Nanobody mutations against 5-hydroxyisourate hydrolase

Target, 5-hydroxyisourate hydrolase: MAKSPITCHVLDASLGKPAEGVEIQLQEFKPVQTAETSFKFDPLARGKTNTDGRCNDLLPPRGSEEAKAHNAELAPGTYKMIFRTKEYFDQTQRESFYPWVEISFTIEDATQHYHIPLLISPYSYTTYRGS

Starting nanobody, numbered sequentially along the chain: EVQLVESGGGLVQAGGSLRLSCAASGFTVSDHFMGWYRQAPGKQRVVVASITDGGTIAYANSVKGRFTISRDNAKNTVYLQMNSLKPEDTAVYYCARAYVDEEDLGISWGQGTQVTVSS

Structure prediction before any mutation:
Amino acid sequence: MAKSPITCHVLDASLGKPAEGVEIQLQEFKPVQTAETSFKFDPLARGKTNTDGRCNDLLPPRGSEEAKAHNAELAPGTYKMIFRTKEYFDQTQRESFYPWVEISFTIEDATQHYHIPLLISPYSYTTYRGS
Amino acid sequence: EVQLVESGGGLVQAGGSLRLSCAASGFTVSDHFMGWYRQAPGKQRVVVASITDGGTIAYANSVKGRFTISRDNAKNTVYLQMNSLKPEDTAVYYCARAYVDEEDLGISWGQGTQVTVSS
């Protein structure tokens, strides 16, 4: 159990292969009681996809010394994962439409593992809920 | 157990048409992202047309208006109608399915079918 409780996997659909080097941000929703039209997502983690298109080290493993030292244990709540896809396509001089991709999701059972898949191409993207 | 079998490739003169078929087994095509990719000699494999599980279709700019992707869910088959073919369309064409399980986001590939467009 050496993985982050939240992971992601990015596949480049236009090339049919893993998307290496996509910068990832994870943010946590913070409800704002005094602002009816405002809400806030606080930074929680950053990462980058590896050669397999995966980012498995966003948060320290549950129960690790690093998680305890930084108060970074996963909690139930709403989260947003941001994929810096424009910069990724720029690396190979491909025009693309989206400035980045955001996927929001809710965690109800913080003891489970959560995997966020993303299939990208210059002018579309798709995500699924895995098992 | 997952199989993708392409057919319909061949030799055709510029301006002509071909229809590629991708017969799938081991999964339901309407549940997945399905794509047609091509690889020309010495070039990288790239998508030319795709259809999502929700039915959203996308095309590469180089084929837009000439190629049409479709699926027949009763036959579990995805098609690529290729019209107004150009020598630049010469490539091996592959059918692909994107899938997700647990911690895997992957692509299943067919064997490919050769399309050759002569001038």
């Amino acid at each position: 159990m050496a993985k982050s409780p939240i992971t992601c996997h990015v596949l480049d659909a236009s090339l049919g292969k893993p998307a290496e080097g996509v910068e990832i941000q994870l943010q946590e929703f913070k409800p704002v009681q005094t602002a009816e039209t405002s809400f806030k997502f606080d930074p929680l983690a950053r990462g980058k996809t590896n050669t397999d298109g995966r980012c498995n080290d966003l948060l320290p493993p549950r129960g690790s010394e690093e998680a305890k030292a930084h108060n970074a244990e996963l909690a139930p709540g709403t989260y947003k994962m941001i994929f810096r896809t424009k910069e990724y396509f720029d690396q190979t001089q491909r025009e693309s439409f989206y400035p980045w991709v955001e996927i929001s999701f809710t965690i109800e059972d913080a003891t489970q593992h959560y995997h966020i898949p993303l299939l990208i191409s210059p002018y579309s993207y798709t995500t699924y809920r895995g098992s | 157990e997952v199989q993708l079998v392409e057919s319909g490739g061949g030799l055709v003169q510029a301006g002509g048409s071909l229809r590629l078929s991708c017969a799938a087994s081991g999964f339901t095509v309407s549940d997945h992202f399905m794509g047609w990719y091509r690889q020309a000699p010495g070039k990288q494999r790239v998508v030319v047309a795709s259809i999502t599980d929700g039915g959203t279709i996308a095309y590469a700019n180089s084929v837009k208006g000439r190629f049409t992707i479709s699926r027949d869910n009763a036959k579990n088959t995805v098609y690529l109608q290729m019209n107004s073919l150009k020598p630049e369309d010469t490539a091996v064409y592959y059918c692909a399915r994107a899938y997700v399980d647990e911690e895997d986001l992957g692509i299943s590939w067919g064997q490919g079918t050769q399309v050759t467009v002569s001038s």

All structures and binding outcomes here are computed predictions, not measurements.

Problem: How does the starting nanobody respond to F33V in CDR1 with E102Y, L105T and G106S in CDR3?

Solution: It ranks worse and has no reliable pose. Originally, F33 rests on target A13 and L119, and L105 on target H9, V10, L11 and P117, while E102 and G106 hardly make contact. Shrinking both hydrophobic side chains may be costly, though neither mutation is isolated.

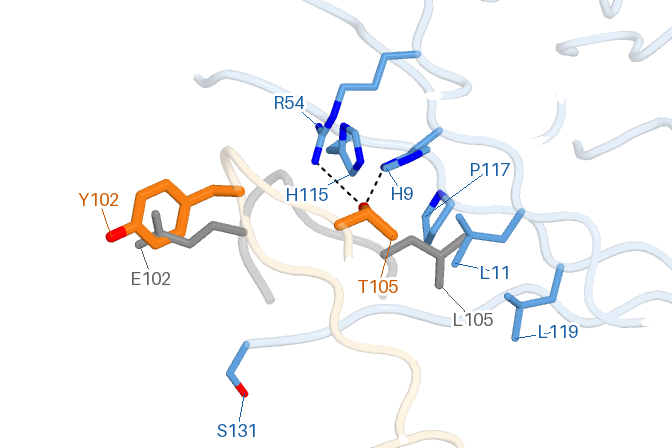
L105T and E102Y near target H9, L11 and H115, with old side chains gray, new ones orange and target residues blue. Each close-up shows one of several predicted models, with close polar atoms joined by dashes; some don't hold up in repeat predictions, and the text doesn't count them.

Problem: What do F33L, V100D, E102D and E103D do in round 2?

Solution: Predicted binding is essentially unchanged, so the start remains the current lead. L33 only grazes target L119, and D102 makes no lasting contact. However, D100 keeps valine's packing against target P117 and Y128, and D103 preserves the salt bridge to target K3, which may explain the tolerance.

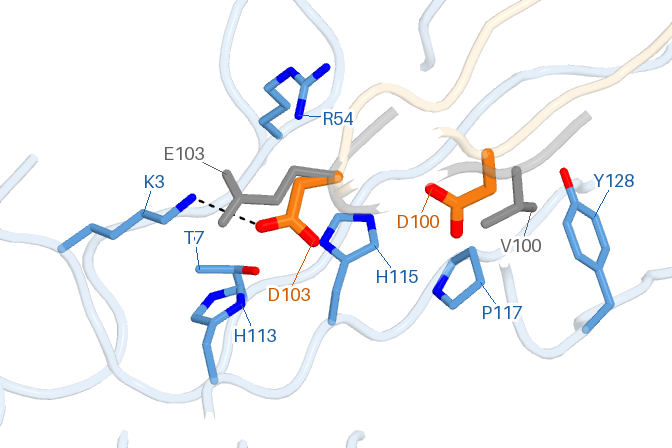
E103D and V100D near target K3, P117 and Y128.

Problem: How do F33Y, E102I and L105I fare?

Solution: The variant ranks worse and cannot be placed with confidence. Tyrosine adds a hydroxyl where F33 meets nonpolar target residues, and isoleucine branches closer to the backbone than L105, whose backbone hydrogen-bonds to target H9. Either could disturb the fit, as could losing E102's charge.

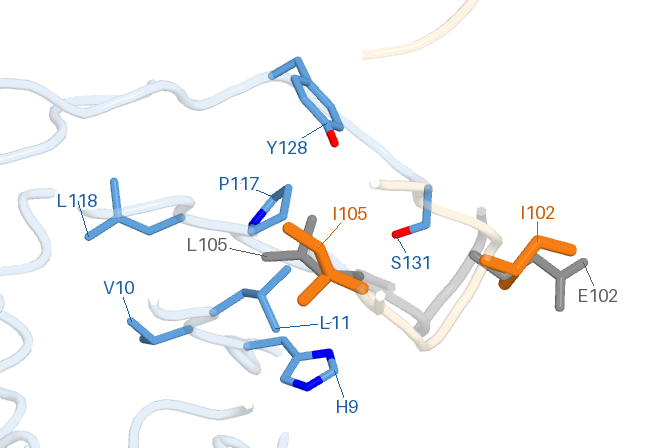
L105I and E102I near target H9, L11 and P117.

Problem: What follows from E102Q, E103W, G106L and I107T, all in CDR3?

Solution: Predicted binding is reduced, and no dependable pose emerges. Tryptophan cannot reproduce E103's salt bridge to target K3, and threonine offers less nonpolar surface where I107 lies against target L11 and G16. Both are plausible causes.

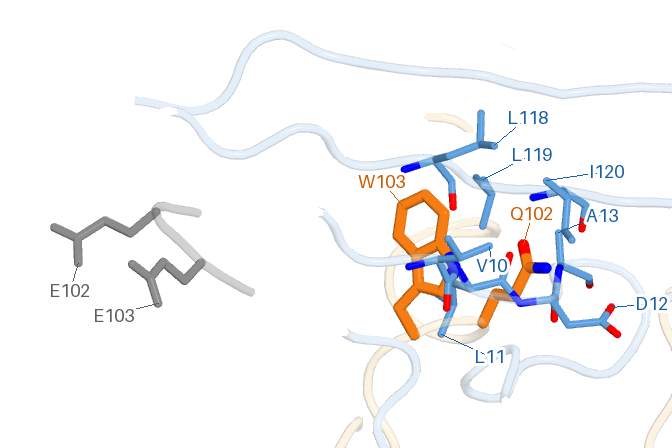
E103W and E102Q, laid onto the earlier pose, near target L11, A13 and L119.

Problem: Where does a variant with V100A, E103K and D104W rank?

Solution: It ranks worse, with an uncertain pose. In the current lead, E103 and D104 form salt bridges with target K3 and R54. Reversing one charge and removing the other probably suits this basic patch poorly, while alanine has less reach toward target P117 and Y128.

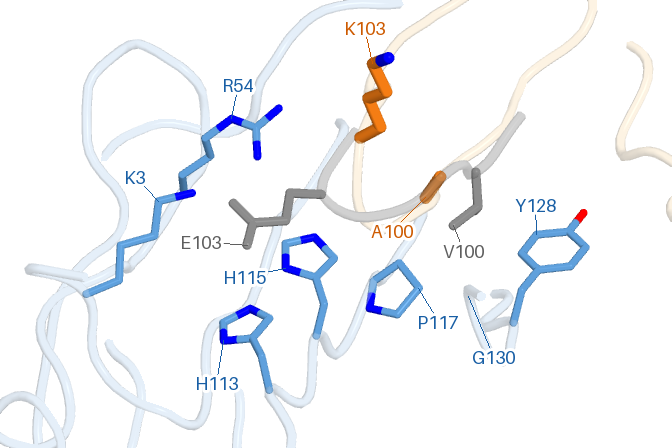
E103K and V100A, laid onto the earlier pose, near target K3, R54 and P117.

Problem: What is the effect of H32Y, F33I, L105V and I107L?

Solution: These mutations reduce predicted binding. H32 has no stable contact to lose, but the other three positions cover a largely nonpolar surface including target L11, A13 and L119. All three stay hydrophobic, so shape may matter, although there is no trustworthy pose to confirm it.

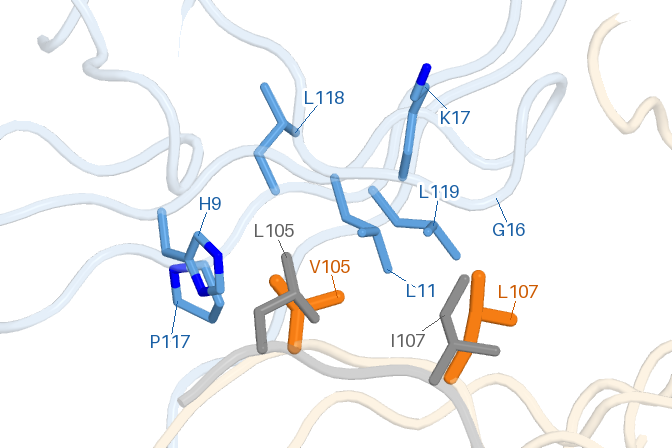
L105V and I107L near target H9, L11 and G16.

Problem: How does round 7 turn out, with D53P in CDR2 plus E103D and I107F?

Solution: The variant ranks better and becomes the current lead. P53 meets target Y128, where aspartate had no lasting contact; proline's ring often sits well against aromatics. The larger F107 keeps target L11 and G16 and adds K17. D103 retains only the salt bridge to target K3, and L105 leaves target V10. The new packing plausibly outweighs these losses.

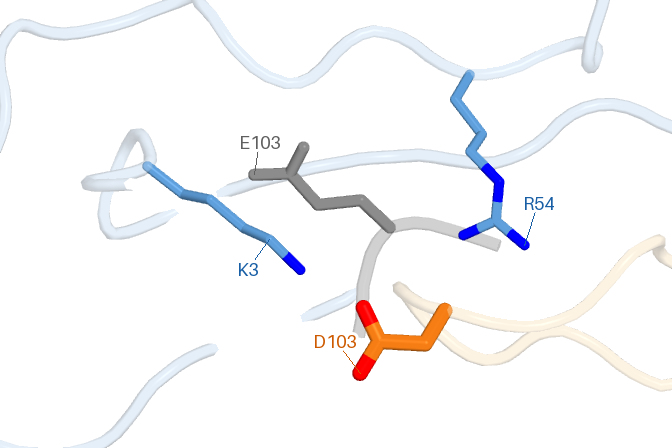
E103D near target K3 and R54, with the old binder laid onto the new pose.

Problem: What happens when this lead takes E102N, D103E, L105I and G106I?

Solution: Predicted binding is sharply reduced, leaving no credible pose. Beforehand, E102's backbone bonds to target R54 and D103 pairs with target K3, while L105 and G106 merely brush the surface. Isoleucine in place of flexible glycine may distort the loop, but the contacts do not settle the cause.

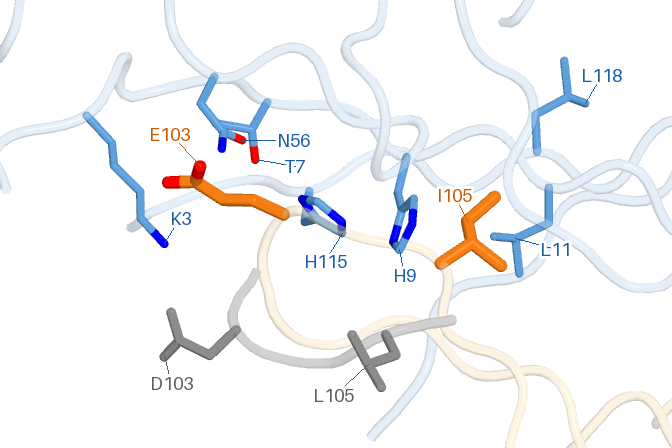
L105I and D103E, laid onto the earlier pose, near target K3, H9 and L11.

Problem: How do F33I, V100N, D103S and D104F compare with the current lead?

Solution: Together they rank far worse, and the binder's placement is unreliable. The mutations remove the ring lying on target A13 and L119, put a polar group by target P117 and delete two acids near target K3 and R54. Packing and charge pairing may both suffer.

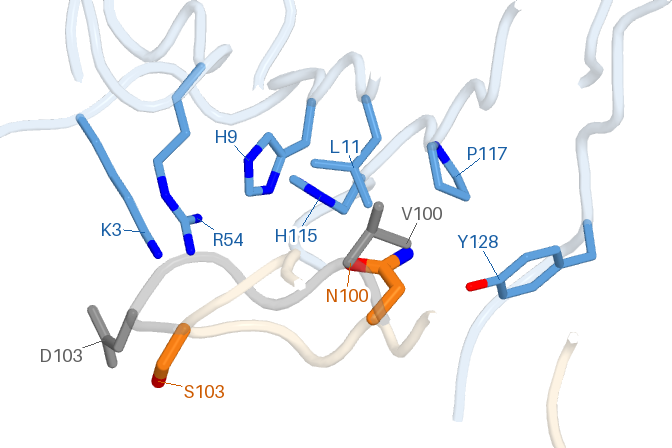
V100N and D103S near target K3, R54 and P117.

Problem: What does E102D do alone?

Solution: It ranks worse. The backbone hydrogen bond to target R54 survives, and D103 even gains one to that residue, so the contacts do not explain the result. Since the charge is the same, glutamate's extra length may matter.

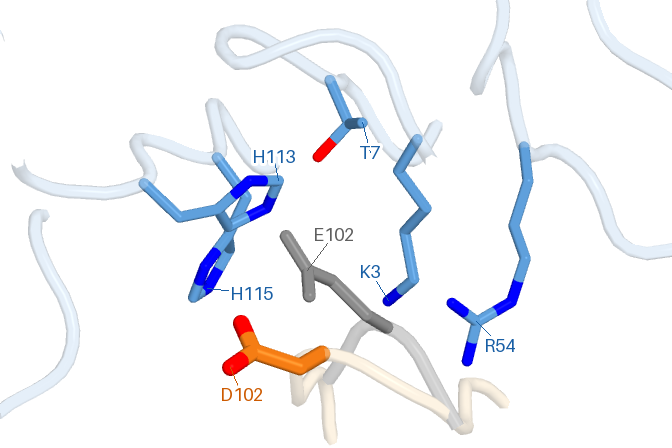
E102D near target K3, R54 and H113.

Problem: What comes of the single CDR3 mutation Y99G?

Solution: Predicted binding is greatly improved, and G99 is carried forward. Tyrosine only skims target Y128, and glycine only skims target H9 and L11. Elsewhere, F33 gains a backbone hydrogen bond with target Y128, Y37 settles against target L15 and T52 against target T126, although D103 loses its salt bridge. Removing bulk or freeing the backbone probably lets neighbouring residues sit closer.

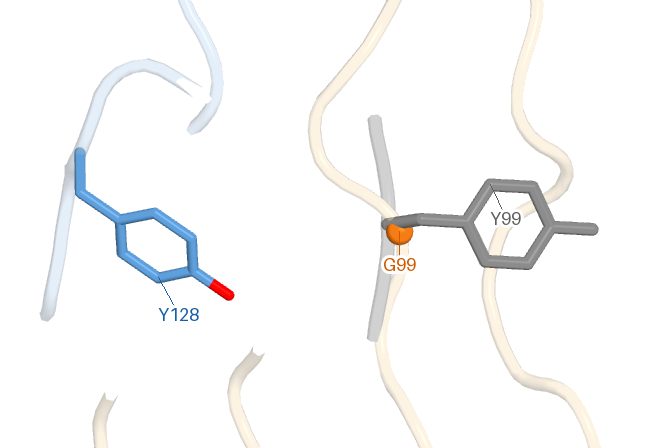
Y99G beside target Y128.

Problem: In round 12, what do G99A, V100L, D104N and F107I do?

Solution: The modelled interface deteriorates severely. L100 reaches more of the target, including L11 and L119, and N104 gains a backbone bond to target R54. Yet I107 keeps only target G16, F33 loses its bond with target Y128, and T52 leaves target T126. Extra bulk at binder positions 99 and 100 may prevent close seating.

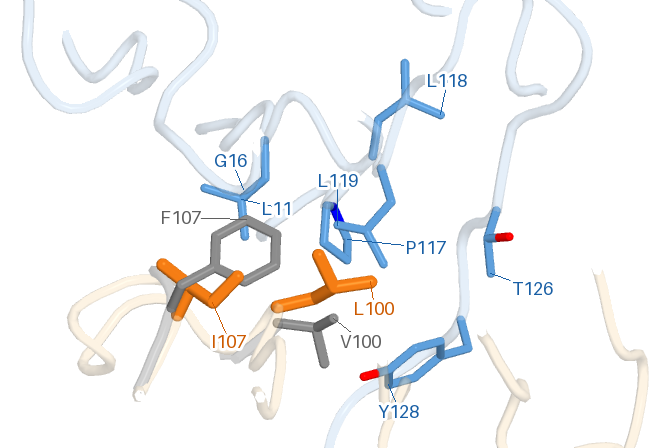
V100L and F107I near target L11, G16 and L119.

Problem: How does the current lead respond to H32W, F33I and G99Y?

Solution: The result ranks far worse. All three new side chains make only glancing contact. V100 gains packing, but the backbone bond from position 33 disappears, and T52 and P53 part from target T126 and Y128. This fits round 11's preference for glycine, though losing F33 may contribute.

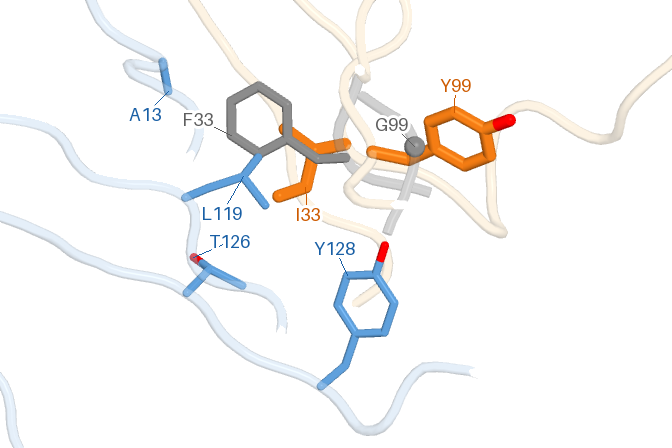
F33I and G99Y near target A13, L119 and Y128.

Problem: What results from A58E in CDR2 with D101K, D103E and G106A?

Solution: The modelled interface improves, and all four mutations join the current lead. E58 reaches target S124 with a hydrogen bond that alanine's side chain cannot make, and A106's methyl group meets target P18. K101 trades packing on target G130 for light touches, while position 103 stays unengaged. The new contacts may account for the gain, but no mutation is tested alone.

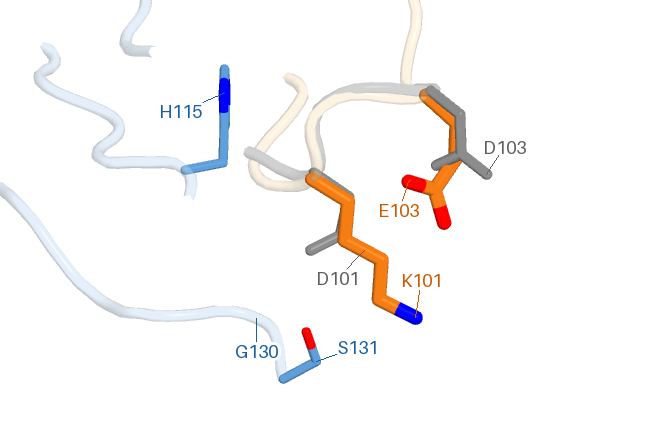
D101K and D103E near target H115, G130 and S131.

Problem: Where do P53I, E58L and E102H leave the design?

Solution: It ranks far worse, and the pose shifts. I53 barely reaches target Y128, and L58 cannot hydrogen-bond to target S124. H102 loses all of glutamate's contacts, including a salt bridge to target K3 and hydrogen bonds with target R54 and H113. D104's new bonds to target H9 and R54 apparently fail to compensate.

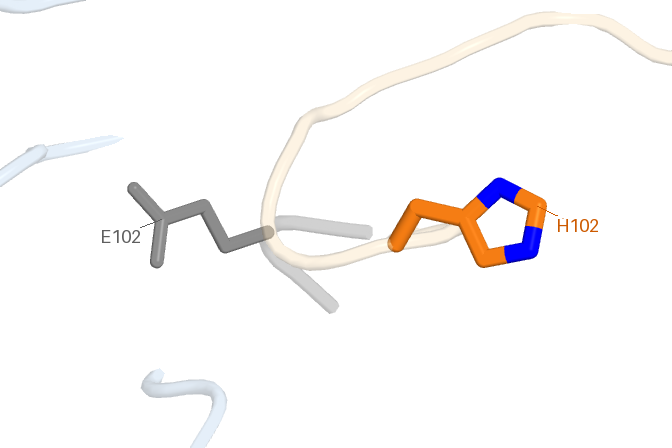
E102H, with the old binder laid onto the new pose and no target residue close enough to draw.

The best design comes from round 14 and ranks far better than the start, with a confidently predicted interface. It carries D53P, A58E, Y99G, D101K, G106A and I107F: EVQLVESGGGLVQAGGSLRLSCAASGFTVSDHFMGWYRQAPGKQRVVVASITPGGTIEYANSVKGRFTISRDNAKNTVYLQMNSLKPEDTAVYYCARAGVKEEDLAFSWGQGTQVTVSS

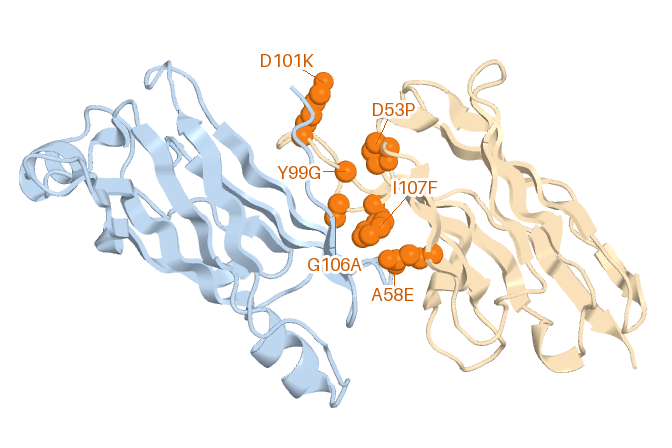
The final complex, with the target pale blue, the binder pale orange and side chains that differ from the start as orange spheres.

The predictions favor a binder with aromatic cover for the target's nonpolar surface: F33 on target A13 and L119, and F107 on target L11, G16 and K17. Framework residues Y37, Q44, V47 and W109, never varied here, hold target A13 through G16. Compact nonpolar side chains fit nearby, with P53 on target Y128, V100 on target P117 and A106 on target P18, while E58 offers target S124 a hydrogen-bond partner.

Single mutations give the clearest preferences: glycine over tyrosine at binder position 99, and glutamate over aspartate at 102, which faces target K3, R54, H113 and H115. The predictions disfavor bulk at 99 and, on the less direct evidence of combined mutations, removing acids near that basic patch, shrinking F107, or placing beta-branched residues at binder positions 33 and 105.